The target is a DUF3243 domain-containing protein from Desulfuribacillus. Its site consists of two helical stretches and the short loop between them, and the binder is an antibody Fv, numbered sequentially along each chain. Every structure and binding outcome here is predicted, not measured.

Target sequence: MSVLDNFDEWKGYLAKRISQAESMGMSQDSIALAATKVGDFLAESVEPQNREEQLLKEMWVNSNEQEQQAIANALVKMLDNNR

Starting design: VH: QVQLQESGPGLVKPSETLSLTCTVSGGSISSGVGYSGWIRQPPGKGLEWIGSIHHTGRANYNPSLKSRVTISVDTSKNQFSLKMNSMTAADTAVYYCARLELYFSRRGGRLVIDIKMYWGQGTLVTVSS VL: QSALTQPPSVSGAPGQRVAISCTGSSAIISDDNFAHWYQQLPRTAPKLLIYGSDTRPSGVPDRFSGSQSGTSASLVITGLQPEDEADYFCQSRDKSLSSSVFGTGTKVTVL

Structure prediction before any mutation:
């Protein structure tokens, strides 16, 4: 299972938890920070299977927290638009 | 361990503005994944959601209260606040601050995402002449 | 007039099962809009008991369970204990207003 396949699966789980939390408090601004926790887990636990995933992993591990939030936010928006 | 404490006056005169502050200790409003908010409960009655705020300043409000409520956050003091204008006797209630956070942990090689909610002890606000 | 209706009270003897209903409109409870449950012990702040219709946060005993069907949600307490005597509130989002709504509340009495 590729890094992007794992991220999409974990993004779905994360989105469910965020949706549940939002329905208790009604805000959408936490997604990017939350997704960096998923990204760190995947970068640590899953091997890239193609050049695109290798690039994403290299970008991630060489980025600071603010840059990671930007990467995660872009990926979340991309996956949300493809639903 | 995250703790929340309300502070502010317990007595407000009719037509005046209520101002409450919630101080968060044992955790950070800006670095946690979550939301902060206010809920009230008239004596002997049910719970009413007032509104919530993200540490970036984005707030959502109960539509029935929105015209007279403002929630704000001060991340440098790790506090969030409630202002409610034009108080009446119907606004007499226990006011709770609350915070909801996502917790990330590992269990058997899996990432587990859980929701935790923290409440202050509540503060009674009486609207009386 | 709450948009989420609960019975005002239910009771049971120790060890018995009690169930609390929470009924709303499809804008408030539906297949993609879930109920949450809070327990409020006497003279204390509420605490989150069940979220996402059926999920227990860490530390909530498994004798508490939740479910949802159609426009109704249910909280079930099995093996009822004296410390379960409390007020219970459901809560959900009103999708049409982007707001949070609490149910009318149910007092559980342990006989």
């Amino acid at each position: 299972m590729s890094v992007l396949d794992n991220f999409d699966e974990w993004k779905g789980y994360l989105a469910k938890r965020i949706s549940q939390a939002e329905s208790m408090g009604m805000s959408q601004d936490s997604i990017a920070l939350a997704a960096t926790k998923v990204g760190d887990f995947l970068a640590e636990s899953v091997e890239p299977q193609n050049r695109e995933e290798q690039l994403l992993k290299e970008m991630w591990v060489n980025s600071n927290e603010q840059e990671q939030q930007a990467i995660a936010n872009a990926l979340v928006k991309m996956l949300d638009n493809n639903r | 361990q995250v703790q929340l404490q309300e502070s502010g006056p317990g007595l407000v005169k009719p037509s005046e503005t209520l101002s409450l502050t919630c101080t968060v200790s044992g955790g950070s409003i800006s670095s946690g994944v979550g939301y902060s908010g206010w809920i009230r409960q008239p004596p002997g009655k049910g719970l009413e959601w007032i509104g919530s705020i993200h540490h970036t300043g984005r707030a959502n409000y109960n539509p029935s209260l929105k015209s007279r409520v403002t929630i704000s956050v001060d991340t440098s003091k790790n506090q969030f606040s409630l202002k409610m204008n034009s108080m009446t006797a119907a606004d007499t209630a226990v006011y709770y601050c609350a915070r909801l956070e996502l917790y990330f942990s590992r269990r058997g090689g899996r990432l587990v995402i859980d929701i935790k909610m923290y409440w202050g002890q509540g503060t009674l606000v009486t609207v009386s002449s | 007039q709450s948009a989420l209706t609960q019975p005002p009270s239910v009771s049971g003897a120790p060890g018995q099962r009690v169930a609390i209903s929470c009924t709303g409109s499809s804008a408030i409870i539906s297949d993609d809009n879930f109920a949450h449950w809070y327990q409020q012990l006497p003279r204390t702040a509420p605490k989150l008991l069940i979220y996402g219709s059926d999920t227990r946060p860490s530390g909530v005993p498994d004798r508490f369970s939740g479910s949802q069907s159609g426009t109704s949600a249910s909280l079930v307490i099995t093996g009822l204990q004296p410390e379960d005597e409390a007020d219970y509130f459901c809560q959900s989002r009103d999708k049409s207003l982007s707001s949070s709504v609490f149910g009318t509340g149910t007092k559980v009495t342990v006989l």

Initially, heavy-chain CDR-H3 lies across both helices, contacting target Y13, R17, V38 and F41, while CDR-H1 and CDR-H2 meet D29 and S30. The light chain gathers around target Q20, S23 and M24. Each step mutates the parent, the best design so far.

## Step 1: CDR-H2 and CDR-H3

The binder is altered by heavy-chain S52->G and I115->R, and its predicted grip loosens. Glycine gives up the serine's hydrogen bond to the target G25 backbone. Arginine hydrogen-bonds to target Q20 but loses the isoleucine's packing against Q20, A21 and M24, and the pose shifts. A charge probably suits that largely nonpolar patch poorly, though either mutation could be responsible. The parent stays.

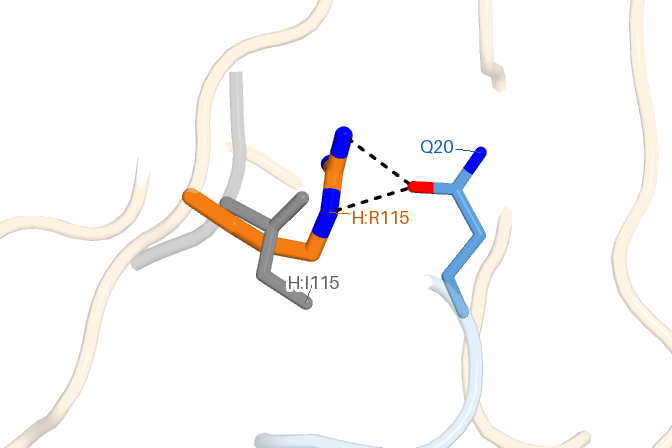
Heavy-chain I115->R beside target Q20, with the old binder overlaid on the new pose, the old side chain gray, the new one orange and target residues blue. These views use one predicted model apiece and draw its polar contacts as dashes; the discussion ignores those that don't recur across predictions.

## Step 2: CDR-H2

Heavy-chain T56->D and N60->R yield a binder predicted to grip about as firmly as the parent. Aspartate replaces a hydrogen bond to target D29 with a nearby like charge, while position 60 remains peripheral. A new salt bridge from light-chain D54 to target K16 may offset the repulsion. Neither mutation is kept.

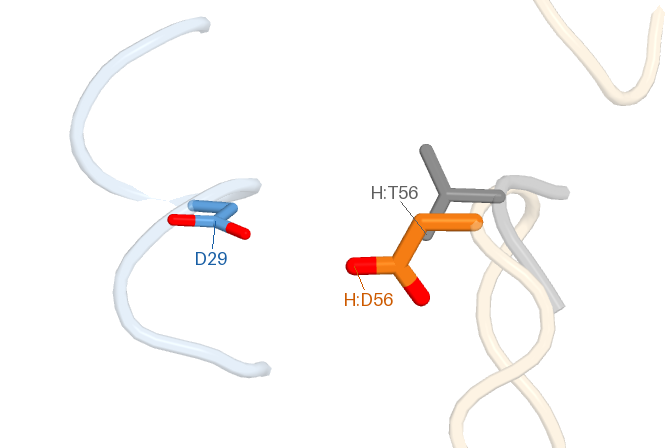
Heavy-chain T56->D next to target D29.

## Step 3: CDR-H2, CDR-H3 and CDR-L3

The variant with heavy-chain H54->K, N60->M and I115->D and light-chain S92->Q is predicted to bind less tightly than the parent. It cannot be docked reliably, so only the old contacts guide us. Heavy-chain H54 packed against target D29 and hydrogen-bonded to S30, whereas positions 60 and 92 were marginal. Placing a charge at 115, beside target A21 and M24, is again suspect. The variant is dropped.

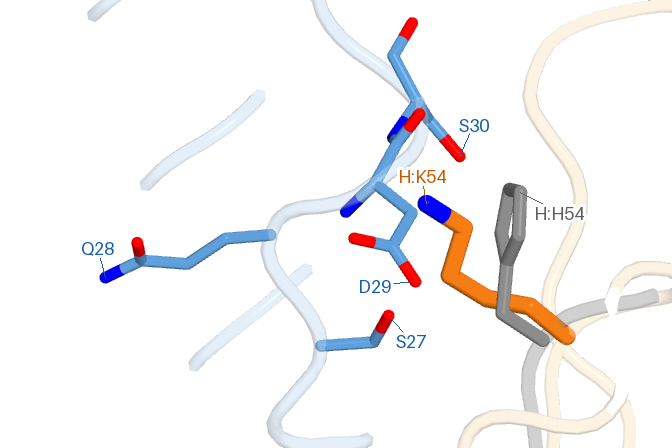
Heavy-chain H54->K, overlaid on the parent's pose, near target S27, D29 and S30.

## Step 4: CDR-H1 and CDR-H3

With heavy-chain Y35->R, L102->P, F104->I and I113->N, predicted binding is far looser. Again no dependable pose emerges. In the parent, heavy-chain Y35 rests on target S27, F104 on L14, A34 and K37, and I113 on Y13, L14 and R17. Removing so much hydrophobic surface plausibly hurts, and proline could distort CDR-H3. The parent stands.

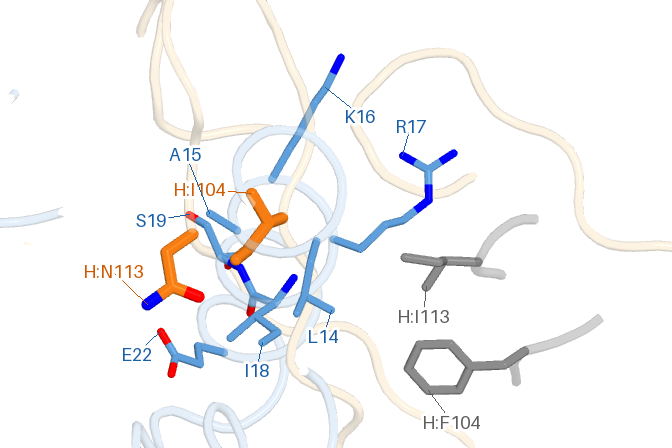
Heavy-chain I113->N and F104->I, overlaid on the parent's pose, near target L14, R17 and I18.

## Step 5: CDR-H2, CDR-L2 and CDR-L3

What heavy-chain H54->Y and light-chain T55->D, R93->W and S100->N produce is tighter predicted binding. The tyrosine leaves target D29 and S30 for the loop, packing on M26 and S27 and hydrogen-bonding to the G25 backbone.

Light-chain 55, previously without a steady contact, now forms salt bridges with target K16 and R17 and a hydrogen bond with Q20, a natural fit for an acid facing a basic patch. Light-chain W93 keeps the packing on target S23, adds a backbone hydrogen bond there and reaches G25, while N100 stays peripheral. The credit cannot be divided, and all four mutations enter the new parent.

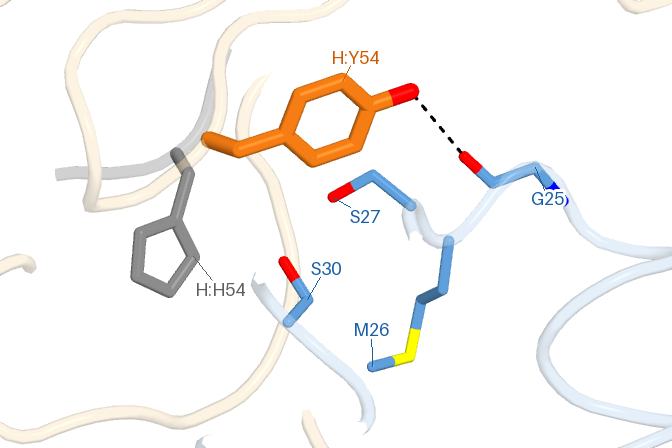
Heavy-chain H54->Y among target G25, M26, S27 and S30.

## Step 6: CDR-H1 and CDR-H3

Heavy-chain G34->Y and I113->F loosen the predicted grip. Position 34 loses its backbone hydrogen bond to target S30, and the added ring only grazes the surface. Phenylalanine retains the hold on target R17 and reaches I18, but gives up both packing and hydrogen bonding with Y13. The extra bulk seems to disturb a close fit, and neither mutation is retained.

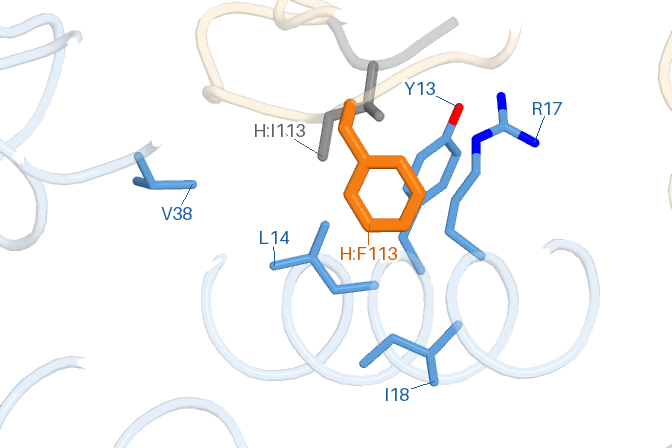
Heavy-chain I113->F near target Y13, R17 and I18.

## Step 7: CDR-H3 and CDR-L2

Heavy-chain I115->F and light-chain S53->N yield a binder expected to grip more firmly than the parent. In the parent, the isoleucine packs only against target M24, whereas the phenylalanine spans R17, Q20, A21 and M24. Light-chain D32 and F34 also gain contacts with target S19 and K16, respectively. Position 53 has no steady contact before or after, so the broad ring is the likelier cause. Both mutations carry forward.

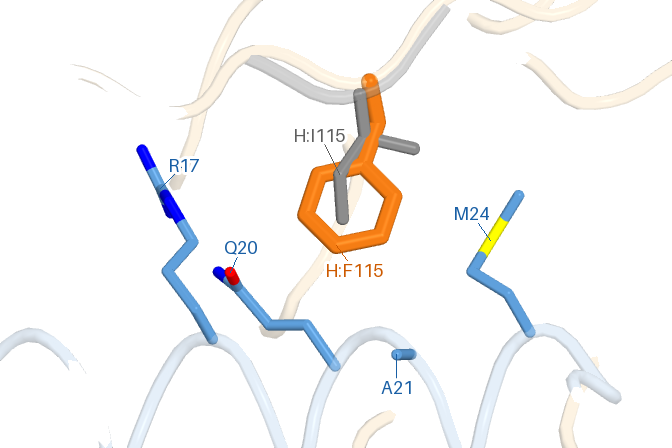
Heavy-chain I115->F with target R17, Q20, A21 and M24.

## Step 8: CDR-H3, CDR-L1 and CDR-L3

The variant carrying heavy-chain F115->L and light-chain F34->L, H36->K and N100->R is predicted to bind far less tightly. Heavy-chain L115 no longer covers target R17 or A21. Light-chain L34 loses the ring's packing on target K16, S19 and Q20, along with a backbone hydrogen bond to S23. Light-chain K36 still reaches target S23 and M24 but drops the histidine's bonds to their backbone, and position 100 remains marginal. These losses along one helix probably compound, and the parent stays.

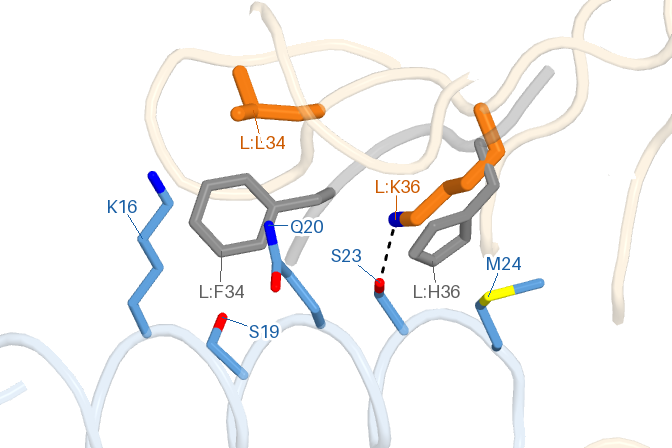
Light-chain H36->K and F34->L facing target K16, S19, Q20, S23 and M24.

## Step 9: CDR-H3

With heavy-chain F104->Y and D114->E, the modelled binding is tighter. Tyrosine keeps the aromatic packing on target K37, V38 and F41 but leaves A34, and position 114 makes no steady contact as either acid. Nearby, heavy-chain R106 gains a hydrogen bond to the target S45 backbone and heavy-chain L111 reaches L42. Other contacts disappear, however, so the gain has no clear explanation. This variant becomes the parent.

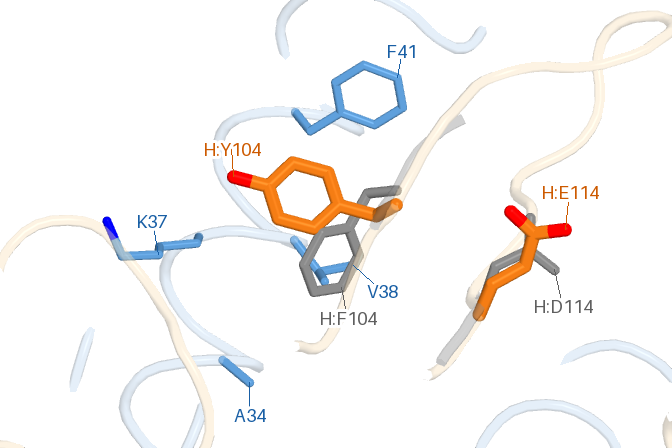
Heavy-chain F104->Y and D114->E, with target A34, K37, V38 and F41.

## Step 10: CDR-H2, CDR-H3 and CDR-L1

What heavy-chain H55->W, T56->N and G109->L and light-chain H36->T produce is weaker predicted binding. Tryptophan still packs on target S30 and L33, but loses the S30 hydrogen bond and the D29 contact. Asparagine hydrogen-bonds to D29, and leucine scarcely reaches the target. Light-chain T36 is apparently too short to maintain the histidine's hydrogen bonds to target S23 and M24, a likely cost. None is kept.

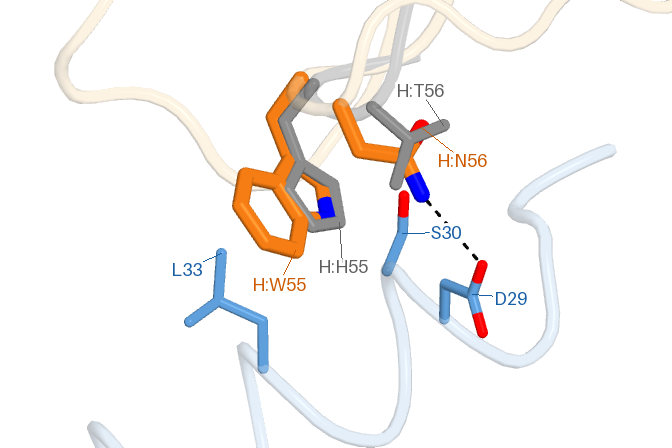
Heavy-chain H55->W and T56->N beside target D29, S30 and L33.

## Step 11: CDR-H2, CDR-H3 and light-chain framework

The binder is altered by heavy-chain R58->T, R106->K and F115->Y and light-chain Y51->E, and its predicted grip stays about the same. Threonine loses the salt bridge to target D29, while lysine reproduces the arginine's contacts with F41, S45 and V46. Heavy-chain Y115 preserves the ring's packing and adds hydrogen bonds to the target R17 and A21 backbone. Light-chain 51 trades target Q20 for M24. Gains and losses may cancel, and the parent remains.

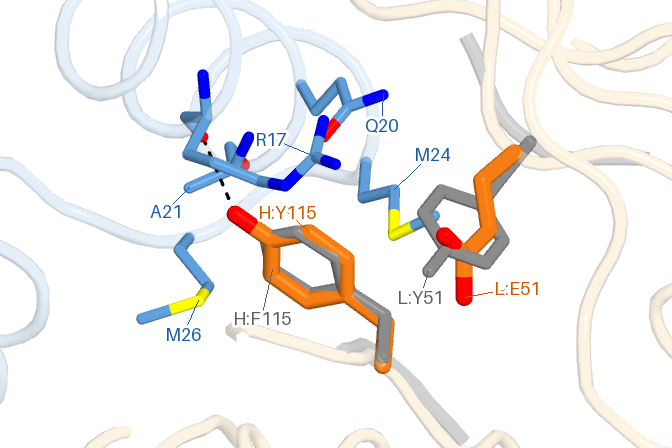
Heavy-chain F115->Y and light-chain Y51->E around target R17, Q20, A21 and M24.

## Step 12: CDR-L1 and light-chain framework

Light-chain N33->D and Y51->H yield a predicted grip much like the parent's. Aspartate gives up packing on target S23, and histidine hydrogen-bonds to Q20 where tyrosine packed. Light-chain H36 gains packing on Q20 but loses its bonds to the target backbone, so those bonds alone seem not to be decisive. The parent is unchanged.

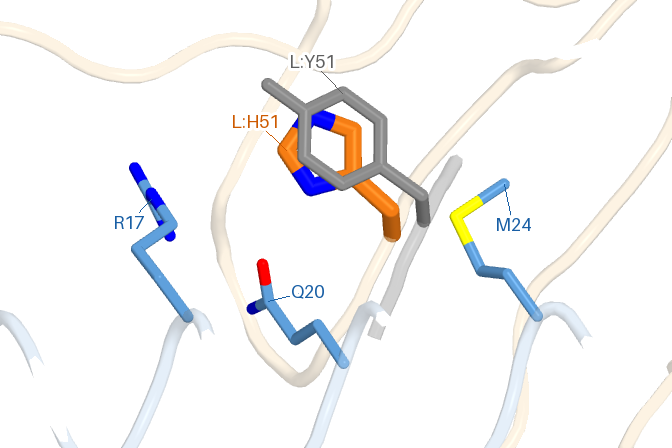
Light-chain Y51->H near target R17, Q20 and M24.

## Step 13: CDR-H1, CDR-H2, CDR-H3 and CDR-L2

The variant with heavy-chain V33->I, R58->E and Y104->W and light-chain G52->N is expected to bind far less tightly. No trustworthy pose is found. Larger side chains at heavy-chain 33 and 104 may crowd the target helix around K37, and glutamate puts an acid where arginine paired with target D29. Light-chain G52, whose backbone bonded to target Q20, may have no room for a side chain. All are discarded.

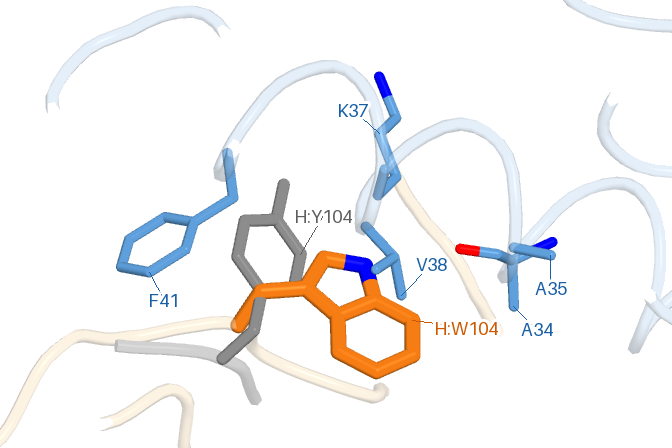
Heavy-chain Y104->W with target A34, K37, V38 and F41.

## Step 14: CDR-H3 and CDR-L2

With heavy-chain V112->Y and light-chain D55->Q, predicted binding is looser. Position 112 only brushes target Y13 as either residue. Neutral glutamine loses the salt bridges to target K16 and R17 and the hydrogen bond to Q20, which points to the missing charge as the main cost. The parent stays.

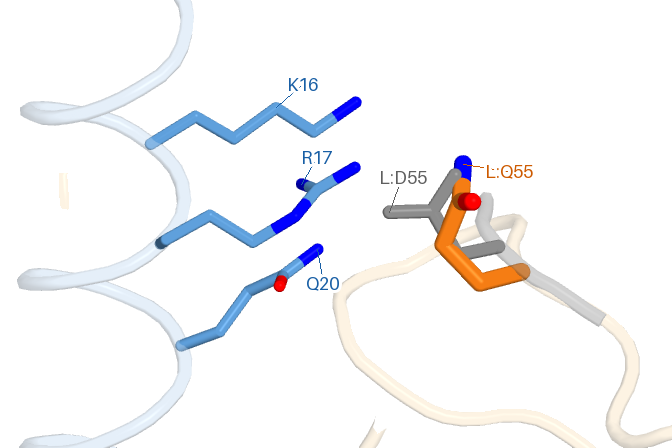
Light-chain D55->Q opposite target K16, R17 and Q20.

## Step 15: CDR-H3 and CDR-L3

What heavy-chain R106->G, L111->Y and I113->F and light-chain Q91->R produce is much weaker predicted binding. Glycine largely abandons target F41, S45 and V46. Tyrosine leaves V38 and F41 for Y13, V46 and E53, while phenylalanine reaches V38 but loses the backbone hydrogen bond with R17. Light-chain 91 moves its hydrogen bond from target S23 to M24. Uncovering F41 is a plausible cause, and the variant is dropped.

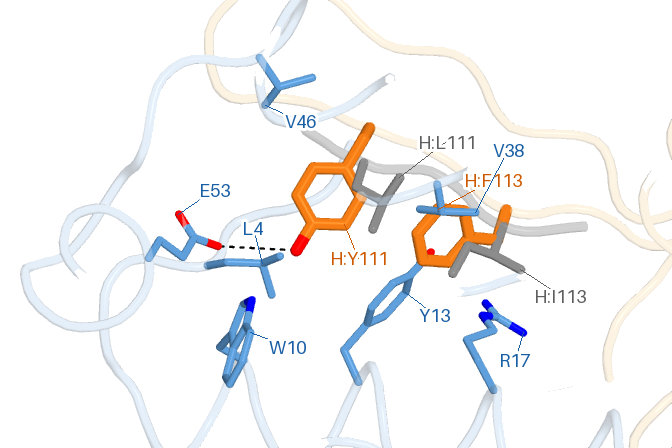
Heavy-chain L111->Y and I113->F among target Y13, R17, V38, V46 and E53.

## What the target wants

The best design comes from step 9, with a confidently modelled interface and far tighter predicted binding than the start. It carries heavy-chain H54->Y, F104->Y, D114->E and I115->F, and light-chain S53->N, T55->D, R93->W and S100->N.

Final design: VH: QVQLQESGPGLVKPSETLSLTCTVSGGSISSGVGYSGWIRQPPGKGLEWIGSIYHTGRANYNPSLKSRVTISVDTSKNQFSLKMNSMTAADTAVYYCARLELYYSRRGGRLVIEFKMYWGQGTLVTVSS VL: QSALTQPPSVSGAPGQRVAISCTGSSAIISDDNFAHWYQQLPRTAPKLLIYGNDDRPSGVPDRFSGSQSGTSASLVITGLQPEDEADYFCQSWDKSLSSNVFGTGTKVTVL

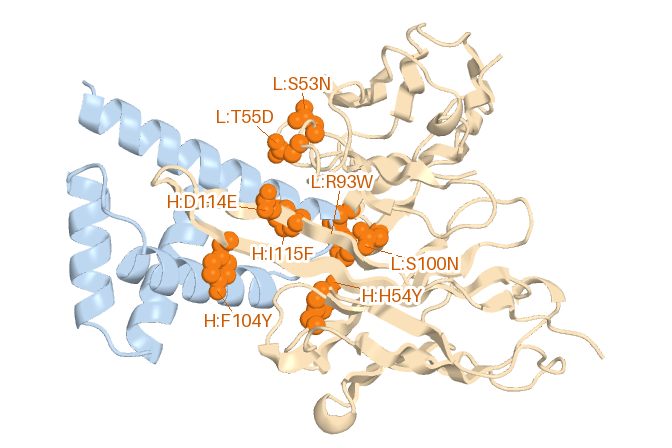
The final complex, with the target pale blue, the binder pale orange and side chains that differ from the start as orange spheres.

Although no mutation was tried alone, the predictions favor an aromatic ring at heavy-chain 115 over target Q20, A21 and M24, and an acid at light-chain 55 facing K16 and R17. They favor rings at heavy-chain 54 and light-chain 93 around the target G25 loop, with light-chain F34 and H36 retained near S23. Target V38 and F41 appear best covered by heavy-chain Y104, L111 and a long side chain at 106, with heavy-chain I113 against Y13 and R17.

The predictions argue against a charge at heavy-chain 115, extra bulk at heavy-chain 34 or 113, and smaller side chains at light-chain 34 or 36. Heavy-chain 56 and light-chain 33 and 51 look more tolerant.